Q: The target is an addiction module antidote protein from Cysteiniphilum, or possibly one domain of it, and the binder is an 81-residue minibinder.

Target sequence: MNKNIEQNTTDYHAHLIQSLHDKEEAVAYLEVALEEYENDGDSQAFMLALKNIVEAQGGVGSLSKKTGLDRAHLYRVLSSKGNPRFITLGNILKALGFKLSVNSV

Starting design: NTALKQFLIAVRFLAKKFIKEGGELNPADADSKNIKKIRQEARDIYKYFESDFSDEESDFLKKALKDPKSFLKFLKELAKQ

Modelled complex:
């Protein structure tokens, strides 16, 4: 097995998570995911992008403590099949230190 | 479906970061060391998601990643969004 190939494919996720420790990088990443969501209304990839940010910003355990939501609920919300209520999403974003805003097109 | 969107998110994030750092997506620079490096990163992302792509998705992405010139065109389309 080629060491460089195996390392590159497994290292991608780790490199992403490391980049997302920076809050400004995490916001830029989430904005990209939100733009994809705005194109077609499909939340699956957006929720997985949010999961990556949660992993980088202290994990589900820390998020559970900050939001008061149990871990099982958060794992379901942060899956590709997650469809949280707006208030739940807002609580997660607030716990991550993010502020919602709107811009005109 | 989901794998393609995750790939696109990852590569768009990579492209936006490159532009933020002063990079340019000029097709004339297809052979630059920076563009070749970014293309390799995108190929690594492709391999990470590869098993979850449909044949149609895989064929499309292989063409986009085939060479630096094709890749630059692909990045320009992504950055427009």

How does the binder sit?

A: All structures and binding outcomes here are a model's predictions, not measurements. The binder's first helix lays I9 and F13 against a largely nonpolar patch around target Y29 and V32, while its K5, R12 and K16 form salt bridges with target D40, E35 and E36. From the second helix, binder I45, Y48 and F49 gather around target Y12. Each candidate is compared with the template, the best design so far.

Q: What happens with I45T+Y48K?

A: Predicted binding diminishes sharply. In the template, both residues rest against target Y12, and Y48 also meets H13. The candidate cannot be placed reliably, so lost nonpolar cover is only a possible cause.

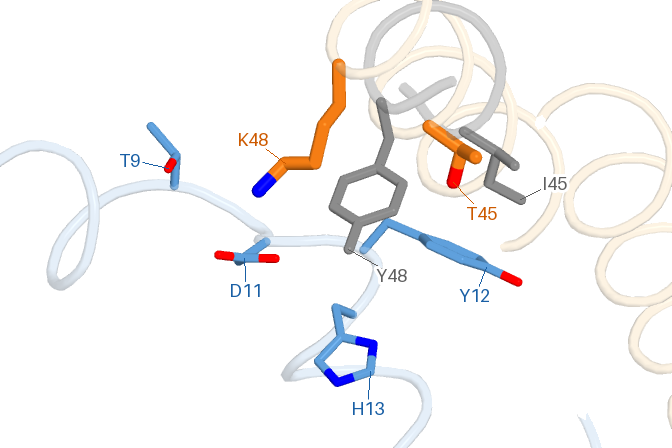
Binder mutations I45T+Y48K near target Y12 and H13, with old side chains gray, new ones orange and target residues blue. In every panel, a dashed line is a polar contact in that particular model; some don't hold up in repeat predictions, and the text doesn't count them.

Q: And Q6D+K16I?

A: The pair is predicted to diminish binding greatly. It alters the residue beside target L48 and removes the lysine paired with target E35. Both changes make the binder more negative against an acidic surface, which may matter, but the new arrangement is too uncertain to read.

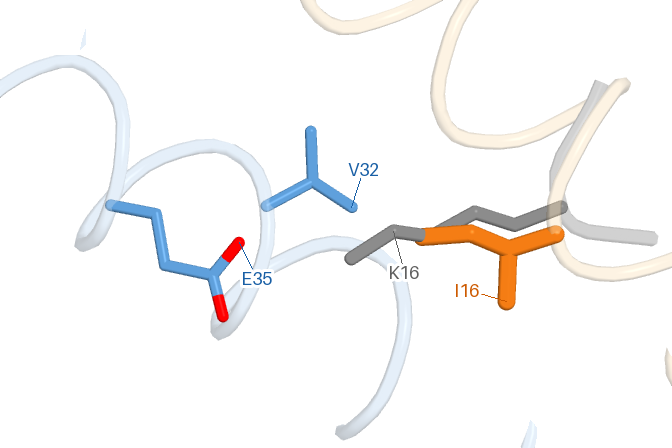
Binder K16I with target V32 and E35.

Q: How does T2W+R12Y fare?

A: It too is predicted to diminish binding severely. Binder T2 hydrogen-bonds to target Q44, and R12 bridges to target E35 and E36. No trustworthy complex emerges to show what the aromatic replacements do.

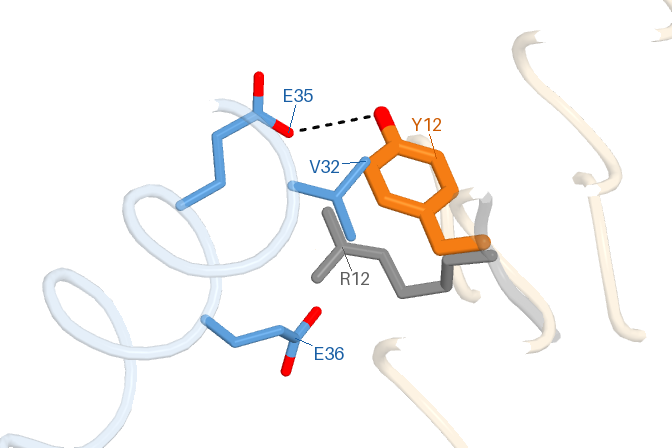
Binder R12Y with target V32, E35 and E36.

Q: What about K47F?

A: Predicted binding is essentially unchanged, so the template stays. The lysine lies along target I5 and T9, which the phenylalanine only grazes, and binder R12 loses some contact with target E36. Position 47 seems to contribute little.

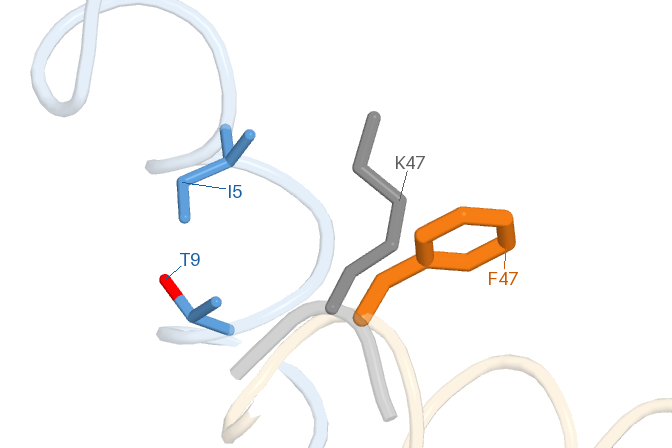
Binder K47F with target I5 and T9.

Q: What does Y48V do?

A: It is predicted to diminish binding. Valine keeps target Y12 and reaches N8 and T9, but loses H13. Binder K16 also trades target E35 for E31, and K20 picks up target E24. A small branched side chain apparently cannot replace the broad ring.

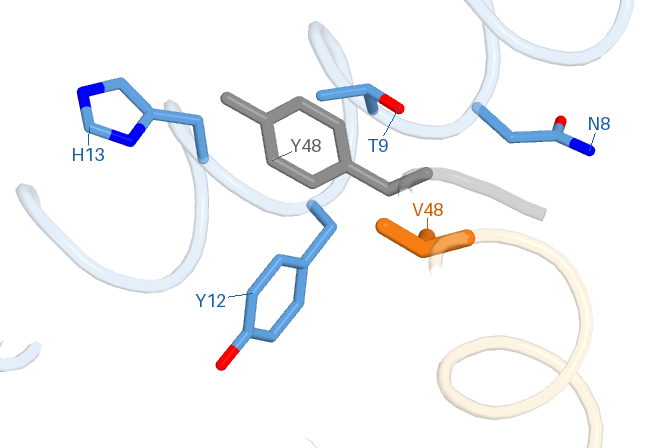
Binder Y48V with target N8, T9, Y12 and H13.

Q: And R12Y alone?

A: The prediction is diminished binding. Tyrosine still leans on target V32 and hydrogen-bonds to E35, but the salt bridges to E35 and E36 vanish, suggesting that charge matters here. The loss is smaller than with T2W+R12Y, so T2W probably adds harm in that pair.

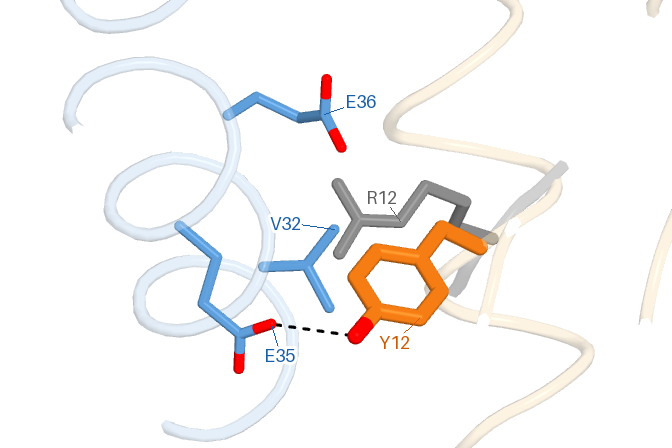
Binder R12Y beside target V32, E35 and E36.

Q: How about A10K+F49Y?

A: Together they are predicted to diminish binding. Binder A10 and F49 both touch target Y12. The lysine instead reaches target L16 and Y29, the tyrosine finds no lasting partner, and binder Y48 slips off Y12 too. Uncovering that ring may be the cost.

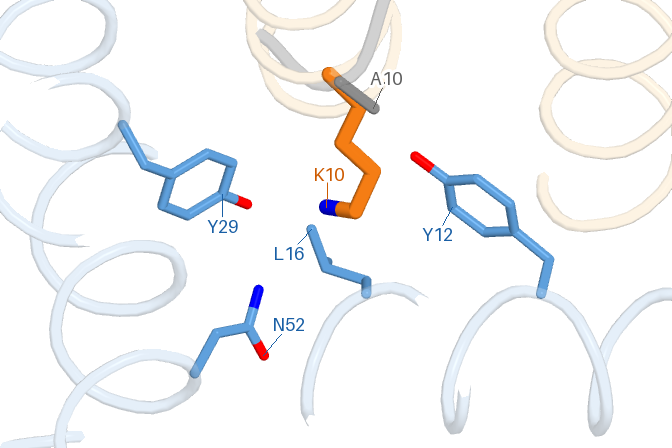
Binder A10K with target Y12, L16, Y29 and N52.

Q: What comes of R12P+D44P?

A: Binding is predicted to diminish drastically. The arginine's salt bridges go, while binder D44 has only a faint contact with target N8 to lose. No dependable structure results, but proline lacks the backbone hydrogen a helix needs, so both helices may be disturbed.

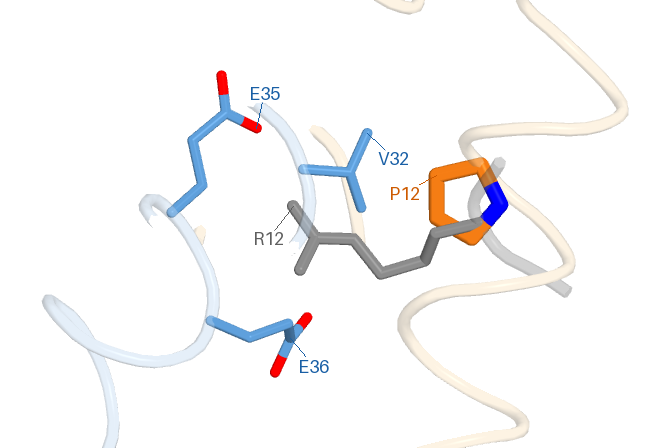
Binder R12P with target V32, E35 and E36.

Q: And Q81S?

A: Predicted binding holds about level, and the template is kept. The binder's terminal glutamine hydrogen-bonds to target N39, which the shorter serine merely brushes. That bond appears dispensable.

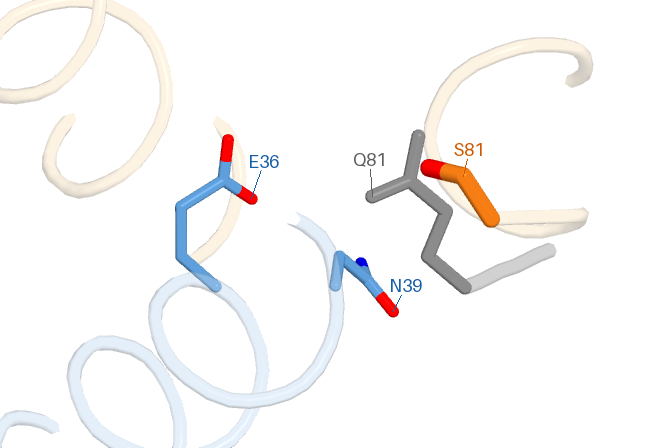
Binder Q81S with target E36 and N39.

Q: What does Q6M+K66S give?

A: It is predicted to boost binding and becomes the template. Methionine keeps the glutamine's contact with target L48 and adds A45, a fitting environment for a flexible nonpolar chain. Position 66, in the third helix, has no stable target contact either way. Q6M is thus the likelier contributor, though it is not tested alone.

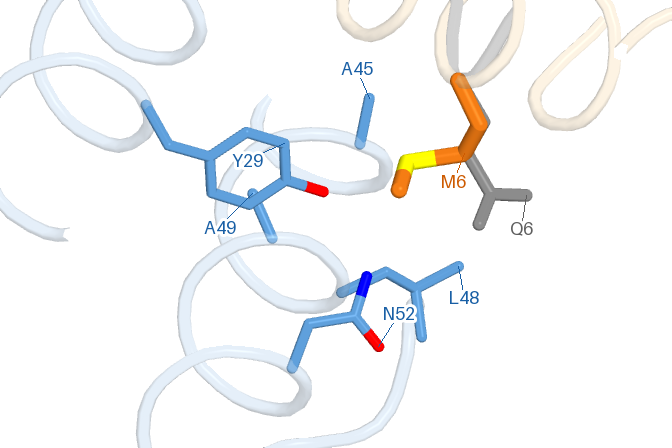
Binder Q6M with target Y29, A45, L48, A49 and N52.

Q: And K20R?

A: A boost in binding is predicted, and this mutation is carried forward too. The lysine, on the first helix, has no consistent partner, whereas arginine forms a salt bridge with target E25. The charge is the same, so arginine's reach and broad hydrogen-bonding tip probably make the difference.

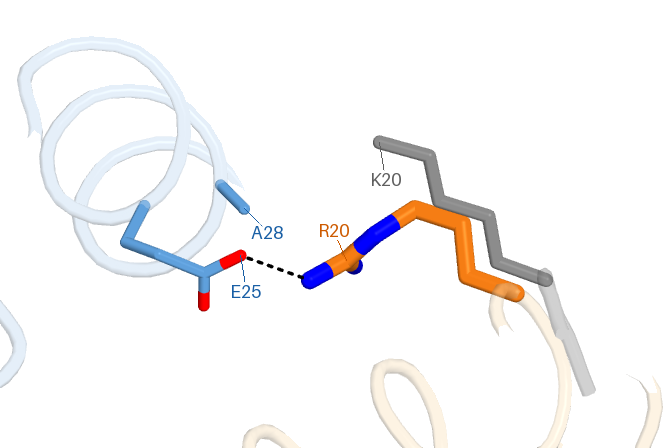
Binder K20R with target E25 and A28.

Q: How does I9T+F49R do?

A: Predicted binding diminishes steeply. Binder I9 nestles among target Y29, V32, A33 and E36. Threonine hydrogen-bonds to E36 but loses V32, while arginine at 49 gives up target Y12. Both put polar groups into nonpolar contacts, and either could be responsible.

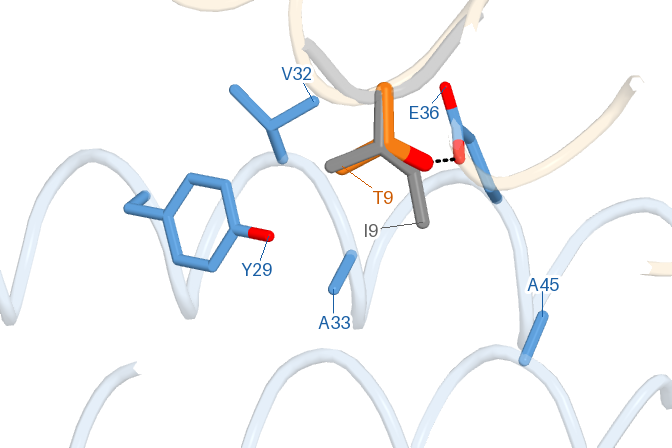
Binder I9T with target Y29, V32, A33, E36 and A45.

Q: What about M6K+F49L?

A: This candidate is predicted to diminish binding by a wide margin. Lysine retains target L48 but loses A45, and leucine does not hold onto target Y12. Every replacement tried for F49 loses that contact, though each comes with another mutation.

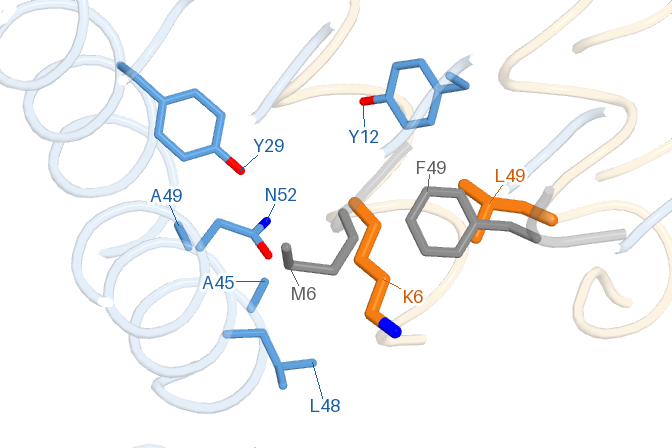
Binder M6K+F49L with target Y12, Y29, A45, L48, A49 and N52.

Q: And K16E+I45L?

A: They are predicted to diminish binding. Leucine preserves the contact with target Y12, but glutamate at 16 cannot pair with target E35 and scarcely reaches V32. A salt bridge between binder K17 and target E25 also goes. The charge reversal is the more plausible cause.

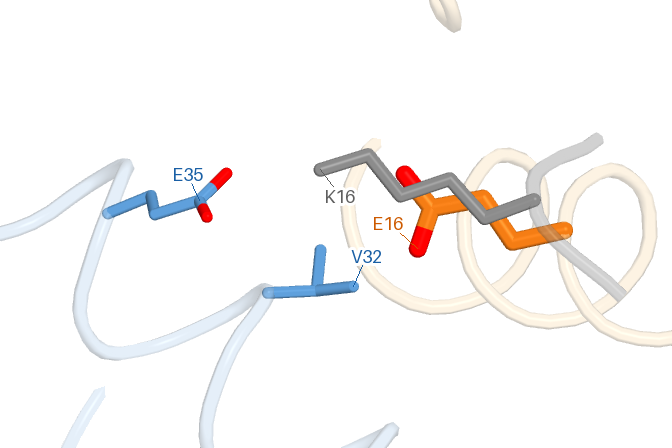
Binder K16E with target V32 and E35.

Q: What happens with I45E+Q81F?

A: Diminished binding is the prediction. Glutamate hydrogen-bonds to target H13 but leaves Y12, as does binder Y48, although binder D44 moves against it. Phenylalanine at 81 stays clear of the target, where the glutamine has only fleeting contact. A charge may be a poor neighbor for target Y12.

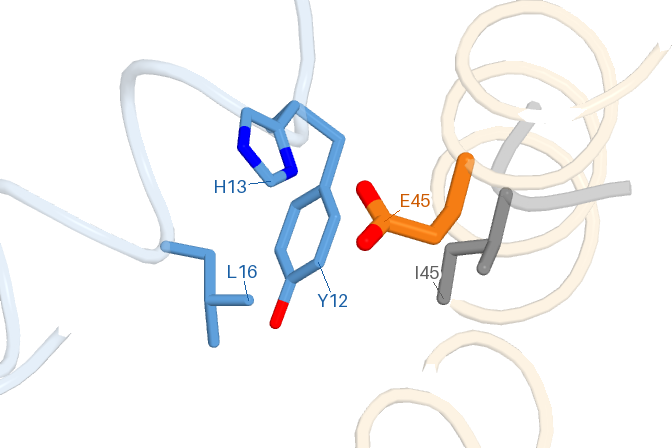
Binder I45E with target Y12, H13 and L16.

Q: How about F13R+K47R?

A: The pair is predicted to diminish binding. Arginine at 13 gains a hydrogen bond to target S19 and a salt bridge to E25, and keeps Y29, but loses the ring's contacts with L16 and A28. Position 47 hardly engages the target before or after. The polar gains seem not to repay the lost packing.

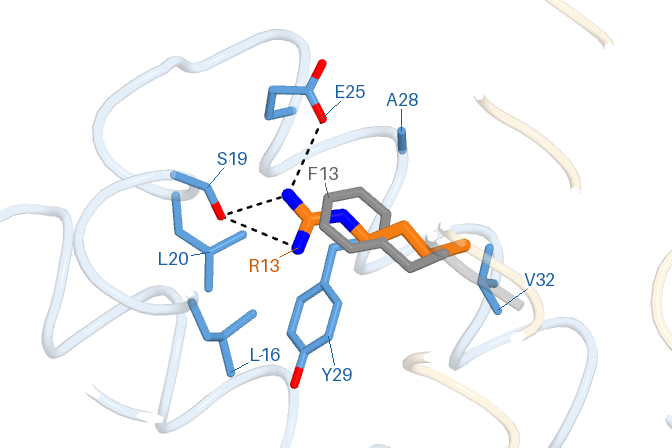
Binder F13R with target residues including L16, S19, E25, A28 and Y29.

Q: And Y48D?

A: Predicted binding diminishes. Aspartate still touches target Y12 and hydrogen-bonds to its backbone, but it loses H13 and sits near the similarly charged target D11. Repulsion may add to the cost, although the neutral Y48V suggests that losing the ring is harmful in itself.

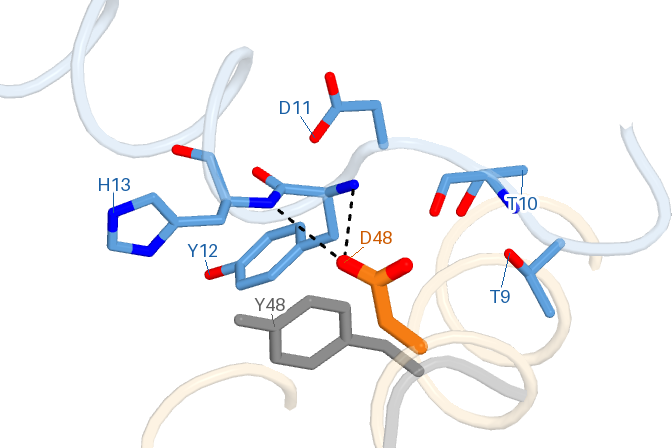
Binder Y48D with target T9, D11, Y12 and H13.

Q: What does F13Y+I45A do?

A: It is predicted to boost binding, making it the new template. Tyrosine keeps the ring against target E25, A28 and Y29 and adds a hydrogen bond to E25, though contact with L16 and binder K17's salt bridge are lost. Alanine still touches target Y12, and binder M6 now reaches target A49. The new bond may help, but the mutations' shares cannot be separated.

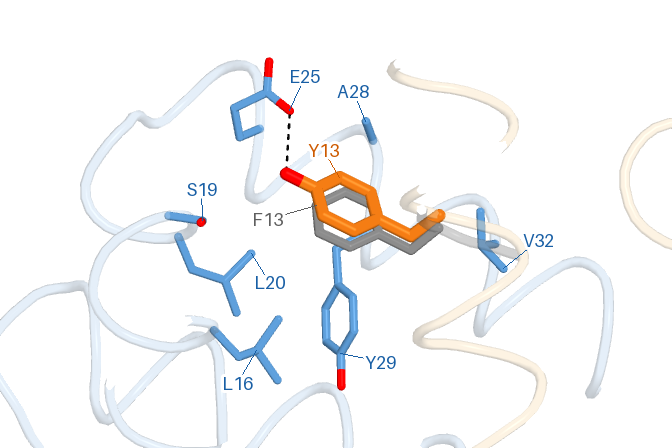
Binder F13Y with target residues including L16, E25, A28 and Y29.

Q: And Y48D+D67S?

A: Binding is predicted to diminish. The tyrosine here spans target T9, Y12 and H13. Aspartate keeps Y12 and bonds to the backbone of H13, but again approaches target D11, and binder F49 comes away from Y12. Loop position 67 has no regular target contact, so Y48D probably explains the loss, as it does alone.

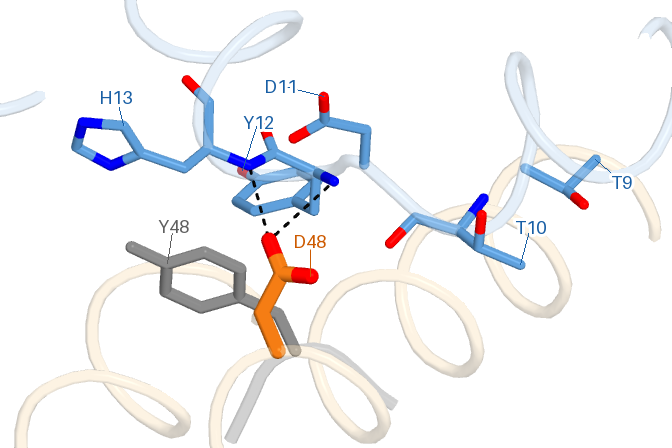
Binder Y48D beside target T9, D11, Y12 and H13.

Q: Which design comes out best?

A: The one carrying Q6M+F13Y+K20R+I45A+K66S. It has a confidently modelled interface, and together the mutations are predicted to boost binding greatly over the start.

Final design: NTALKMFLIAVRYLAKKFIREGGELNPADADSKNIKKIRQEARDAYKYFESDFSDEESDFLKKALSDPKSFLKFLKELAKQ

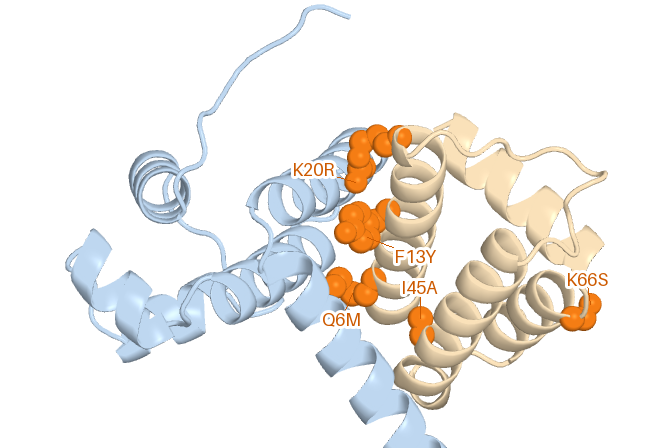
The final complex, with the target pale blue, the binder pale orange and side chains that differ from the start as orange spheres.

Q: What does this target want from a binder?

A: The predictions favor a nonpolar center on the first helix: methionine at 6 against target A45, L48 and A49, isoleucine at 9 against Y29, V32 and A33, and an aromatic ring at 13, where tyrosine can also bond to target E25. Around it they favor positive charge, with binder R12 and K16 facing target E35 and E36, and R20 facing E25. The salt bridge from binder K5 to target D40 persists but is untested.

Target Y12 is best surrounded by binder Y48, F49 and small nonpolar residues at 10 and 45. Binder positions 47 and 81 appear more tolerant. The evidence is clearest for positions 12, 20 and 48, where mutations are tested singly. The predictions argue against losing the ring at 48, placing acids near target D11 or E35, putting polar or charged groups into the nonpolar contacts, and introducing proline into the binding helices.